Scientist: The target is an antibiotic biosynthesis monooxygenase from Undibacterium, possibly just one domain of it. The site spans helices, strands and a loop, and the binder is an antibody Fv.

Target sequence: MSSIALSVTFTCLPEHRAAIVQALVQHRVRSLQTEPGTLQFEIMTPNDKADSIILFELYASQQAMETHMEGSSLAQFRAETEGQILSIAVETCSHHR

Starting binder: VH: QVQLQHSGGGLEQPGGSLRISCAASGFNLDDYADSWVRQAPGKGLQWVSTIGKKGDIKHYADSVRGRFTVSRDTSKNMVYLQMNSLRVEDTALYYCVKFSGDKHFWGQGTLVTVSS VL: DIQMTQSPATLSVSPGETVTLSCRASQSIFLFLAWYRHKAGQAPMILVSGASKLASGAPARFSGSGYGTEFTLTITSLQSEDFAVYYCLQDFIMKLTFGQGTKVEVK

Backbone model:
């Protein structure tokens, strides 16, 4: 099975970004602890933009990514941030080591 | 027990204004985003507007942007839709809907009729 | 914006039949799709969330499947209350979009 990488960009109001990042940090902790197929989860904020958050996510397989998407941690994150994320852009990527 | 109670519907002329509202009980409003969804006669469901759980992010369908304003008053557990510059095409049954993740709660709707 | 397209527009069937309804998204929404049943005179009722999770209070005869852009709702053994309009809804991004609906009517 080949790994799946996601490049994710959220946009938000600048005053909400810190709270969304904190919710993402807790989501990362839960996912990495409970989902063996979630291999890496990086949370980044651009230095010259206040309205966006960039993620890199790495999964062991397609099934591992689906497990993450169906998981209780993502459900909790979505409930915590309901209505606060303005847009989400996702690219599914090949990961080159 | 959770309940969503509508009020404020009725008849208005094109160019007029109307405010519709939805009272929530059994909810903490801080836990939910609130949406308005409408259904025109003989048509499907159409999303109209959402206000985020903090009350400061507001989203609108293109057909209502600039004319409608969503708001809420957490002290009264109320969600509002202020509808200005009404058009005949705004005639619909308007539902308030509360979302929290995969939990969706719908009111019974209030009818807004716009005609001359 | 994400467009949701449902098929068929109308389905004429008899009580007790098993039917499958389809919904297609204009771009990947992963599993972030809900199915609703809407009977005239009532509020829409959520049946399925997260593409395949049966909603609390929804009858067990409903099941959803799909991922990405293609989704289905299956109703086994149609009951009288199931003759209604069914909507899919994407909740991946905040500009929420419904499909145009599938009417399930008695043959």
């Amino acid at each position: 099975m080949s790994s799946i990488a996601l490049s994710v960009t959220f946009t938000c109001l600048p005053e909400h970004r810190a709270a969304i990042v904190q919710a993402l940090v807790q989501h990362r902790v839960r996912s990495l602890q409970t989902e063996p197929g979630t291999l890496q989860f990086e949370i980044m904020t651009p230095n010259d933009k206040a309205d966006s958050i960039i993620l890199f996510e790495l999964y062991a397989s397609q099934q591992a990514m689906e497990t993450h998407m169906e998981g209780s941690s993502l459900a909790q994150f979505r409930a915590e941030t309901e209505g606060q994320i303005l847009s989400i852009a996702v690219e599914t990527c090949s990961h080159h080591r | 027990q959770v309940q969503l109670q509508h009020s404020g519907g009725g008849l208005e002329q094109p160019g007029g204004s109307l405010r519709i509202s939805c009272a929530a009980s059994g909810f903490n409003l801080d836990d939910y985003a609130d949406s308005w969804v409408r259904q025109a006669p003989g048509k499907g469901l159409q999303w109209v507007s959402t206000i985020g759980k903090k009350g400061d992010i507001k989203h609108y369908a293109d057909s209502v942007r600039g004319r409608f304003t969503v708001s809420r008053d957490t002290s009264k557990n109320m969600v509002y839709l202020q509808m200005n510059s009404l058009r005949v095409e705004d005639t619909a049954l308007y539902y308030c809907v509360k979302f929290s993740g995969d939990k969706h709660f719908w009111g019974q709707g209030t009818l807004v009729t716009v005609s001359s | 914006d994400i467009q949701m397209t449902q098929s068929p527009a109308t389905l004429s069937v008899s009580p007790g039949e098993t039917v499958t309804l389809s919904c297609r998204a204009s771009q990947s929404i992963f599993l972030f799709l809900a199915w609703y049943r809407h009977k005239a005179g009532q509020a829409p009722m959520i049946l399925v969330s997260g593409a395949s999770k049966l909603a609390s209070g929804a009858p067990a005869r409903f099941s959803g499947s799909g991922y990405g852009t293609e989704f289905t709702l299956t109703i086994t053994s149609l009951q009288s209350e199931d003759f209604a309009v069914y909507y899919c809804l994407q909740d991946f991004i905040m500009k929420l979009t419904f499909g145009q609906g599938t009417k399930v009517e008695v043959k």

Colleague: Numbering runs sequentially along each chain. All structures and binding outcomes here come from computation, not measurement. Each candidate is built on and compared with the baseline, the best design so far.

Scientist: Heavy-chain I57, in CDR-H2, rests against target L13, H16 and Q84. What's the binding outcome of I57K?

Colleague: A predicted reduction. No reliable pose emerges, so contacts can't explain it, though a charged lysine may suit this partly nonpolar patch poorly.

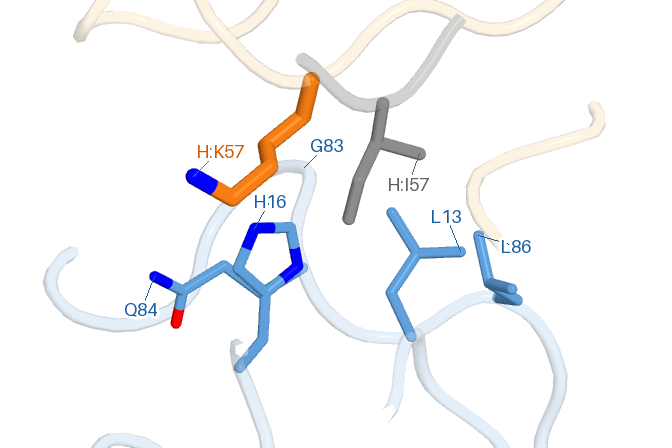
Heavy-chain I57K near target L13, H16 and Q84, with the old side chain gray, the new one orange and target residues blue. These views use one predicted model apiece and draw its polar contacts as dashes; the text goes by what most predictions agree on, which may be fewer bonds.

Scientist: Light-chain S52, in CDR-L2, has no consistent target contact. Does S52K improve binding over the baseline?

Colleague: Yes, predicted binding improves. The lysine forms a salt bridge with target E70, probably reaching a charge that serine cannot. Elsewhere, heavy-chain H59 gains a hydrogen bond to the backbone of target G83. S52K joins the baseline.

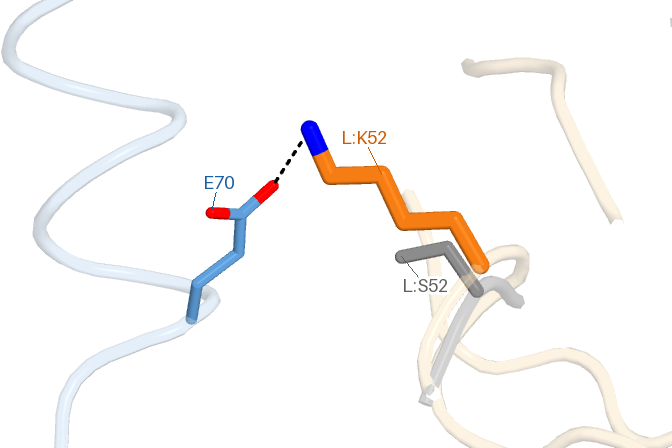
Light-chain S52K beside target E70.

Scientist: Next comes heavy-chain A33V+K54E+S100E with light-chain F92V. A33 meets target E82, K54 meets Q84, S100 grazes A79 and E82, and F92 lies against I88 and V90. Is this candidate worse?

Colleague: No, it is predicted to be equivalent, so the baseline stands. Heavy-chain V33 still meets target E82, neither new glutamate finds a steady partner, and light-chain V92 keeps target I88 but loses V90. Gains and losses could be cancelling.

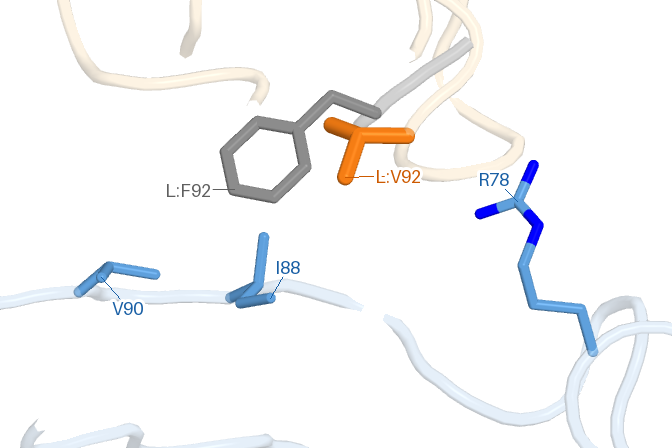
Light-chain F92V with target R78, I88 and V90.

Scientist: Take light-chain F92E alone, replacing the CDR-L3 ring that lies against target I88 and V90. Is the effect on affinity positive, negative or null?

Colleague: Negative, in the prediction. The new residue's backbone hydrogen-bonds to target R78, but the packing against I88 and V90 disappears, as do heavy-chain hydrogen bonds to target E82 and G83. A carboxylate is probably a poor cover for that hydrophobic strand.

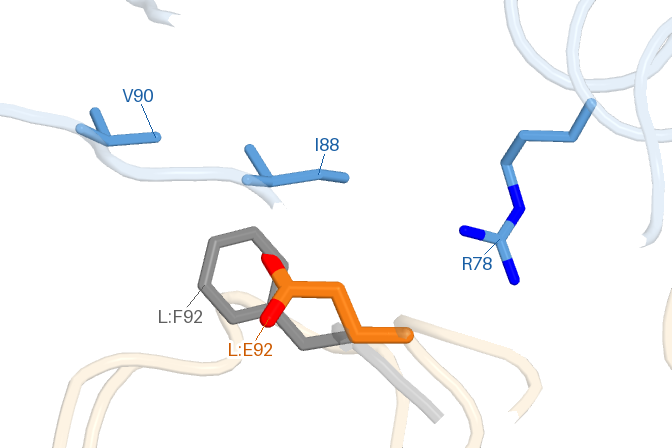
Light-chain F92E with target R78, I88 and V90.

Scientist: Heavy-chain G52 grazes target E82, G83 and Q84, D56 hydrogen-bonds to H16, and F99 meets E82. Light-chain I93 contacts target I88. What happens with heavy-chain G52K+D56L+F99V plus light-chain I93G?

Colleague: Predicted binding deteriorates sharply, and no dependable pose remains. Crowding from the lysine or the loss of existing contacts could be responsible, but no single mutation can be blamed.

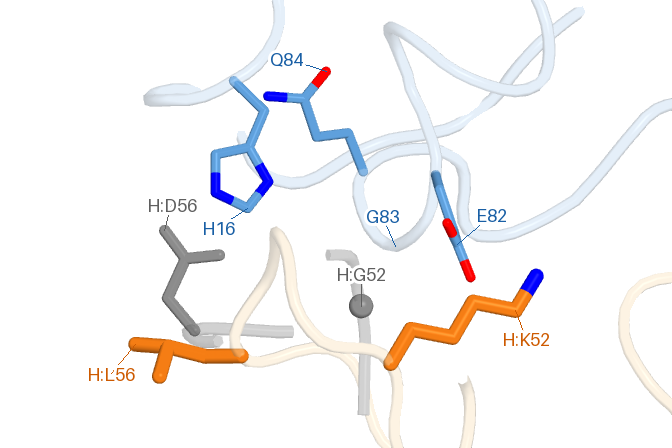
Heavy-chain G52K+D56L near target H16, E82, G83 and Q84.

Scientist: Now heavy-chain I57D+G101N with light-chain F30V+F32D. I57 contacts target L13, H16 and Q84, and G101's backbone bonds to E82. F30 covers target M69 and V90, while F32 covers M69, L74 and R78. Is this a downgrade?

Colleague: Yes, a large predicted downgrade, with a shifted pose. Heavy-chain D57 bonds to the backbone of target G83 but sits near the like-charged E82, and heavy-chain N101 only brushes target A75. Light-chain V30 keeps its packing, while D32 trades its own for a salt bridge with target R78. Repulsion and lost hydrophobic contact may outweigh the new bonds.

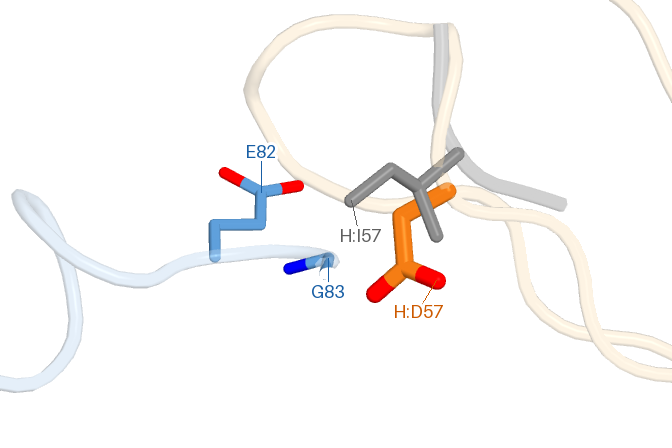
Heavy-chain I57D near target E82 and G83, with the old binder laid onto the new pose.

Scientist: Light-chain L31, in CDR-L1, sits against target M69 and E70. What's the outcome of L31Y?

Colleague: A large reduction in predicted binding. The tyrosine keeps those contacts and adds a hydrogen bond to target E66, but light-chain Y67 loses E66, and heavy-chain H59 loses its bond to target G83. The bulky ring may disturb its neighbours' fit.

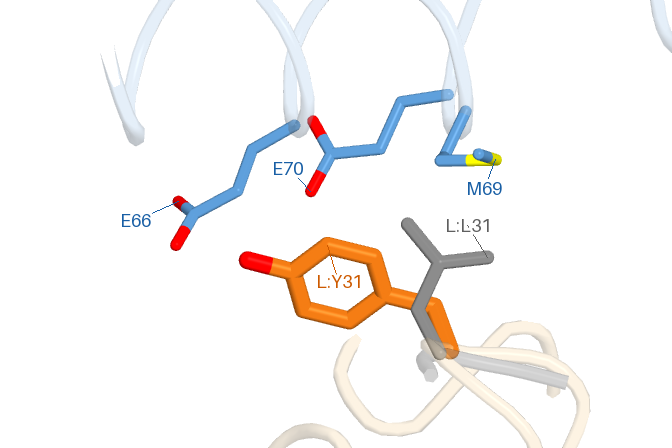
Light-chain L31Y with target E66, M69 and E70.

Scientist: At that same contact with target M69 and E70, does light-chain L31I improve on the baseline?

Colleague: Yes, modelled binding improves. Isoleucine touches the same residues, and heavy-chain I57 picks up target L86. The contacts say little about why, although the branched shape may fit this helix better. L31I is carried forward.

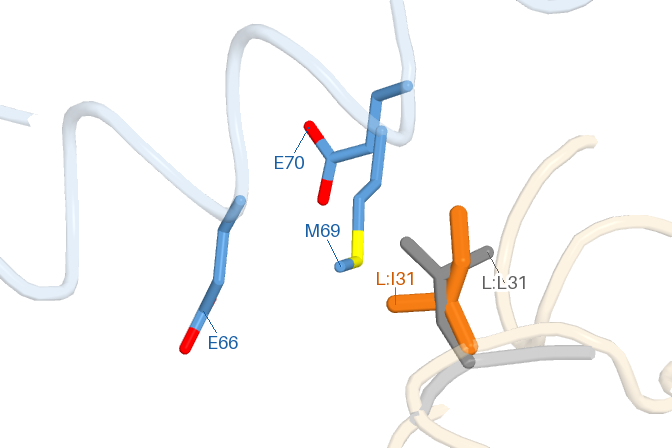
Light-chain L31I with target E66, M69 and E70.

Scientist: Consider heavy-chain A33G+F99Y with light-chain I31A+I93L. A33 and F99 both meet target E82, I31 meets M69 and E70, and I93 meets I88. Is this candidate worse?

Colleague: Yes, it is predicted to be worse. Heavy-chain Y99 holds on to target E82, but G33 hardly reaches it. Light-chain A31 and L93 only skim target E70 and I88, respectively. Looser packing across several positions is a plausible cause.

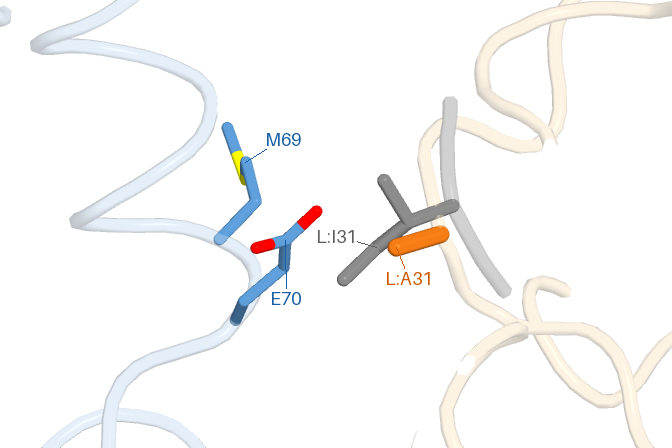
Light-chain I31A with target M69 and E70.

Scientist: Heavy-chain G52 grazes the target's E82 loop, K54 meets Q84, I57 contacts L13, H16, Q84 and L86, and G101's backbone bonds to E82. What is the effect of heavy-chain G52K+K54Q+I57P+G101H?

Colleague: The computed effect is negative, and the pose moves. On the heavy chain, K52 meets target E82, Q54 has no steady partner, P57 contacts only G83, and H101 merely brushes A75. Heavy-chain K53 also loses its bonds to the backbone of target A79 and E80. Together, the mutations probably unseat CDR-H2.

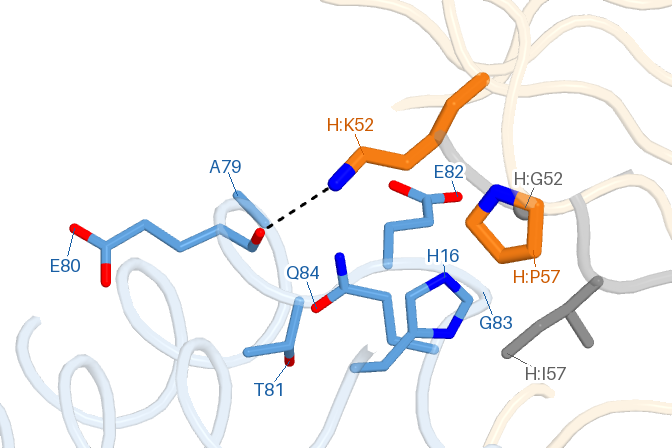
Heavy-chain I57P+G52K with target H16 and the stretch from A79 to Q84.

Scientist: Light-chain F30, in CDR-L1, covers target M69 and V90. What happens with F30R?

Colleague: Predicted binding deteriorates greatly. Arginine still touches both, while heavy-chain K53 and G101 lose contacts with target E82. The local contacts don't explain the size of the drop, but placing a charge against nonpolar side chains is likely costly.

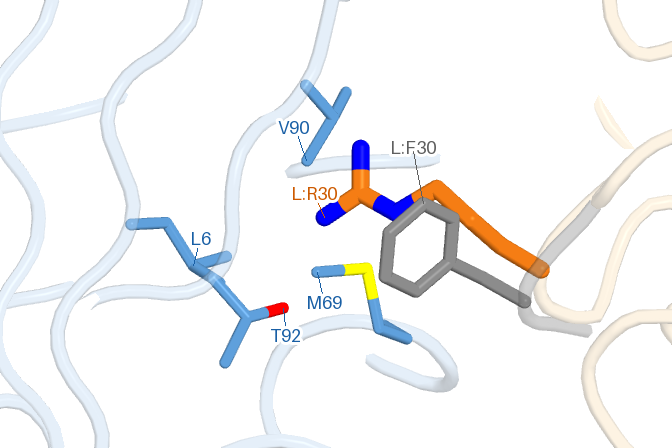
Light-chain F30R with target L6, M69, V90 and T92.

Scientist: Next is heavy-chain G52S+K53Q+I57H with light-chain F32W. G52 grazes the target's E82 loop, K53 hydrogen-bonds along the backbone at A79, E80 and E82, and I57 contacts L13, H16, Q84 and L86. F32 covers target L74 and R78. A downgrade?

Colleague: Yes, a steep one by prediction, with no trustworthy pose to inspect. Contacts on both chains change at once, so the cause stays unresolved.

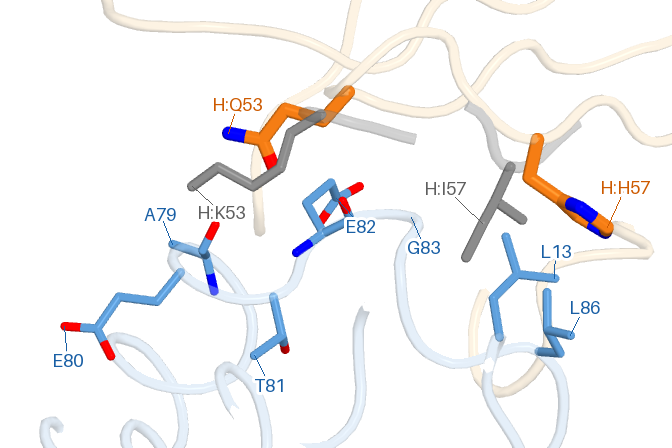
Heavy-chain K53Q+I57H near target L13, A79 to G83, and L86.

Scientist: What's the outcome of light-chain F32L alone, replacing the CDR-L1 ring against target L74 and R78?

Colleague: A large predicted reduction. Leucine keeps target R78 but loses L74, and several heavy-chain contacts around the target loop go too. Hydrophobicity alone seems insufficient here, as phenylalanine's particular size and flat face probably let it span both residues.

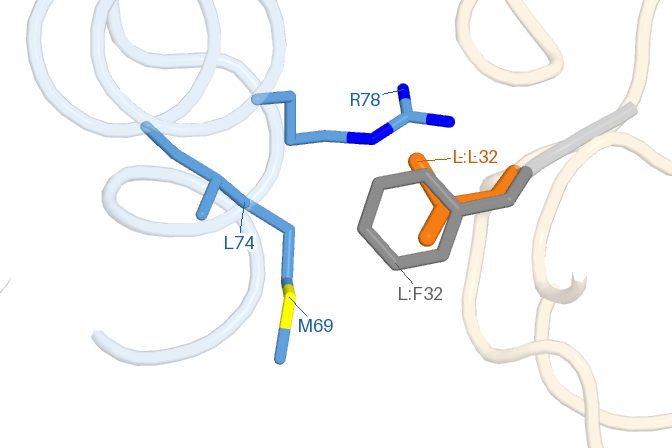
Light-chain F32L with target M69, L74 and R78.

Scientist: Return to light-chain F92, against target I88 and V90. Does F92I improve binding?

Colleague: Yes, predicted binding improves, and F92I enters the baseline. Isoleucine keeps target I88, and its backbone bonds to R78. The pose shifts: light-chain Q27 gains a bond to the backbone of target I88, while heavy-chain K53 gives up its bonds to target A79 and E80. A smaller side chain that stays hydrophobic, unlike glutamate, may let the binder settle differently.

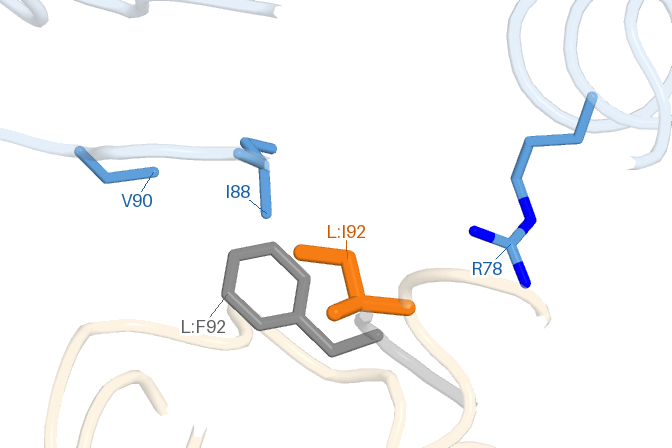
Light-chain F92I with target R78, I88 and V90.

Scientist: Heavy-chain K53, in CDR-H2, now lies against target E82 and bonds to it through its backbone. Is K53R worse?

Colleague: No, the prediction is about equivalent. Arginine forms a salt bridge with target E82 and a hydrogen bond to the backbone of A79, but the earlier backbone bond goes. The exchange may roughly balance, and the baseline keeps lysine.

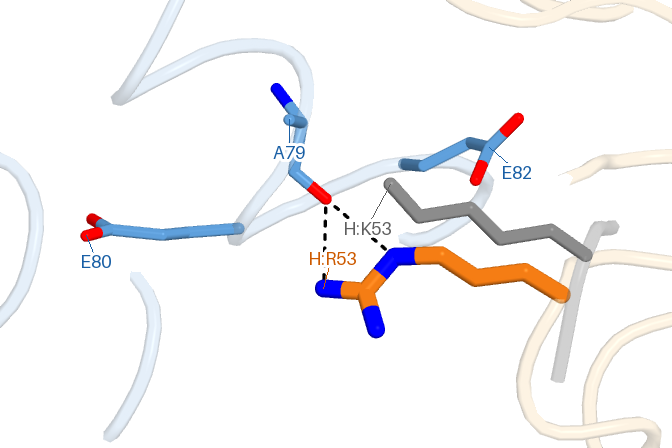
Heavy-chain K53R with target A79, E80 and E82.

Scientist: Now heavy-chain A33M+G52A+K53R with light-chain D91Y. A33 and G52 only graze target E82, K53 lies against it and bonds to it, and D91's backbone bonds to target R78. Is the effect positive, negative or null?

Colleague: Positive, as modelled, and all these mutations are kept. Heavy-chain M33 packs against target E82, R53 makes the salt bridge, and A52 still just brushes it. Light-chain Y91 retains the backbone bond to target R78, which needs no acidic side chain. Fuller packing around E82 may help. K53R alone is neutral, so the other mutations probably matter, but their shares are unknown.

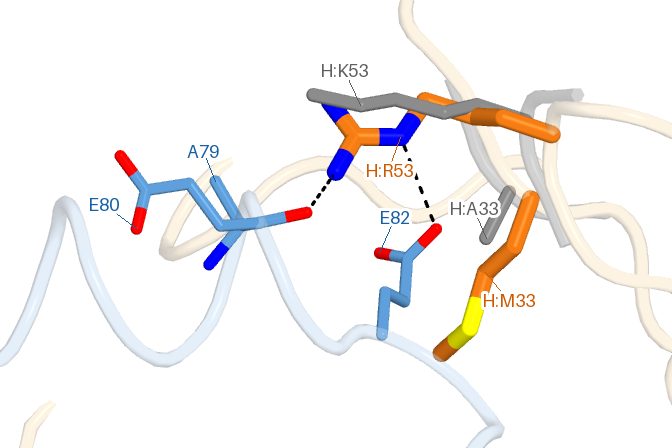
Heavy-chain K53R+A33M with target A79, E80 and E82.

Scientist: Light-chain F30 now covers target L6, M69 and V90. What happens with F30L?

Colleague: Binding probably stays level. Leucine keeps target M69 and V90 but loses L6, and light-chain S28 and Y67 shed some contacts. Given the arginine result, nonpolar character seems to matter more here than a ring. The baseline is unchanged.

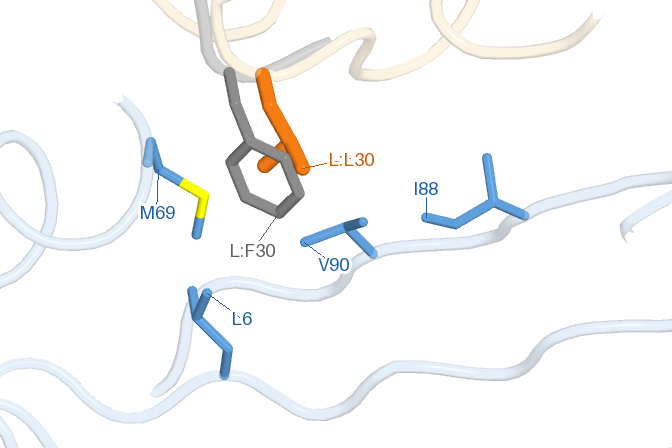
Light-chain F30L with target L6, M69, I88 and V90.

Scientist: Which design comes out best overall?

Colleague: The one carrying heavy-chain A33M+G52A+K53R and light-chain L31I+S52K+D91Y+F92I. It is predicted to bind far better than the start, with a confidently modelled interface.

Final binder: VH: QVQLQHSGGGLEQPGGSLRISCAASGFNLDDYMDSWVRQAPGKGLQWVSTIARKGDIKHYADSVRGRFTVSRDTSKNMVYLQMNSLRVEDTALYYCVKFSGDKHFWGQGTLVTVSS VL: DIQMTQSPATLSVSPGETVTLSCRASQSIFIFLAWYRHKAGQAPMILVSGAKKLASGAPARFSGSGYGTEFTLTITSLQSEDFAVYYCLQYIIMKLTFGQGTKVEVK

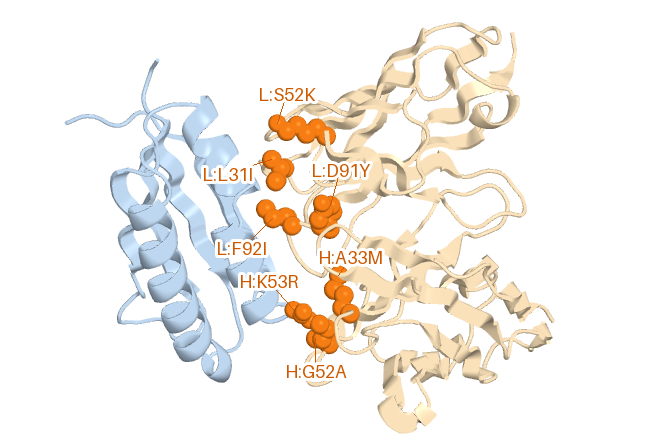
The whole final complex, with the target pale blue, the binder pale orange and side chains that differ from the start as orange spheres.

Scientist: So what does this target want from a binder?

Colleague: The predictions favor well-fitted hydrophobic side chains on the light chain: phenylalanine or leucine at 30 over target M69 and V90, isoleucine at 31 against M69 and E70, phenylalanine at 32 across L74 and R78, and isoleucine at 92 against I88. Light-chain K52 adds a complementary charge for target E70, and the backbone at light-chain 91 and 92 holds target R78.

On the heavy chain, they favor keeping I57 against target H16, G83 and Q84, with lysine or arginine at 53 beside target E82. M33, A52 and light-chain Y91 have support only as part of a combination.

They disfavor the charges tried at hydrophobic contacts, namely arginine at light-chain 30, glutamate at light-chain 92 and lysine at heavy-chain 57. They also argue against a bulky tyrosine at light-chain 31 and against giving up the ring at light-chain 32. An extra hydrogen bond or salt bridge appears unlikely to pay if it costs the surrounding fit.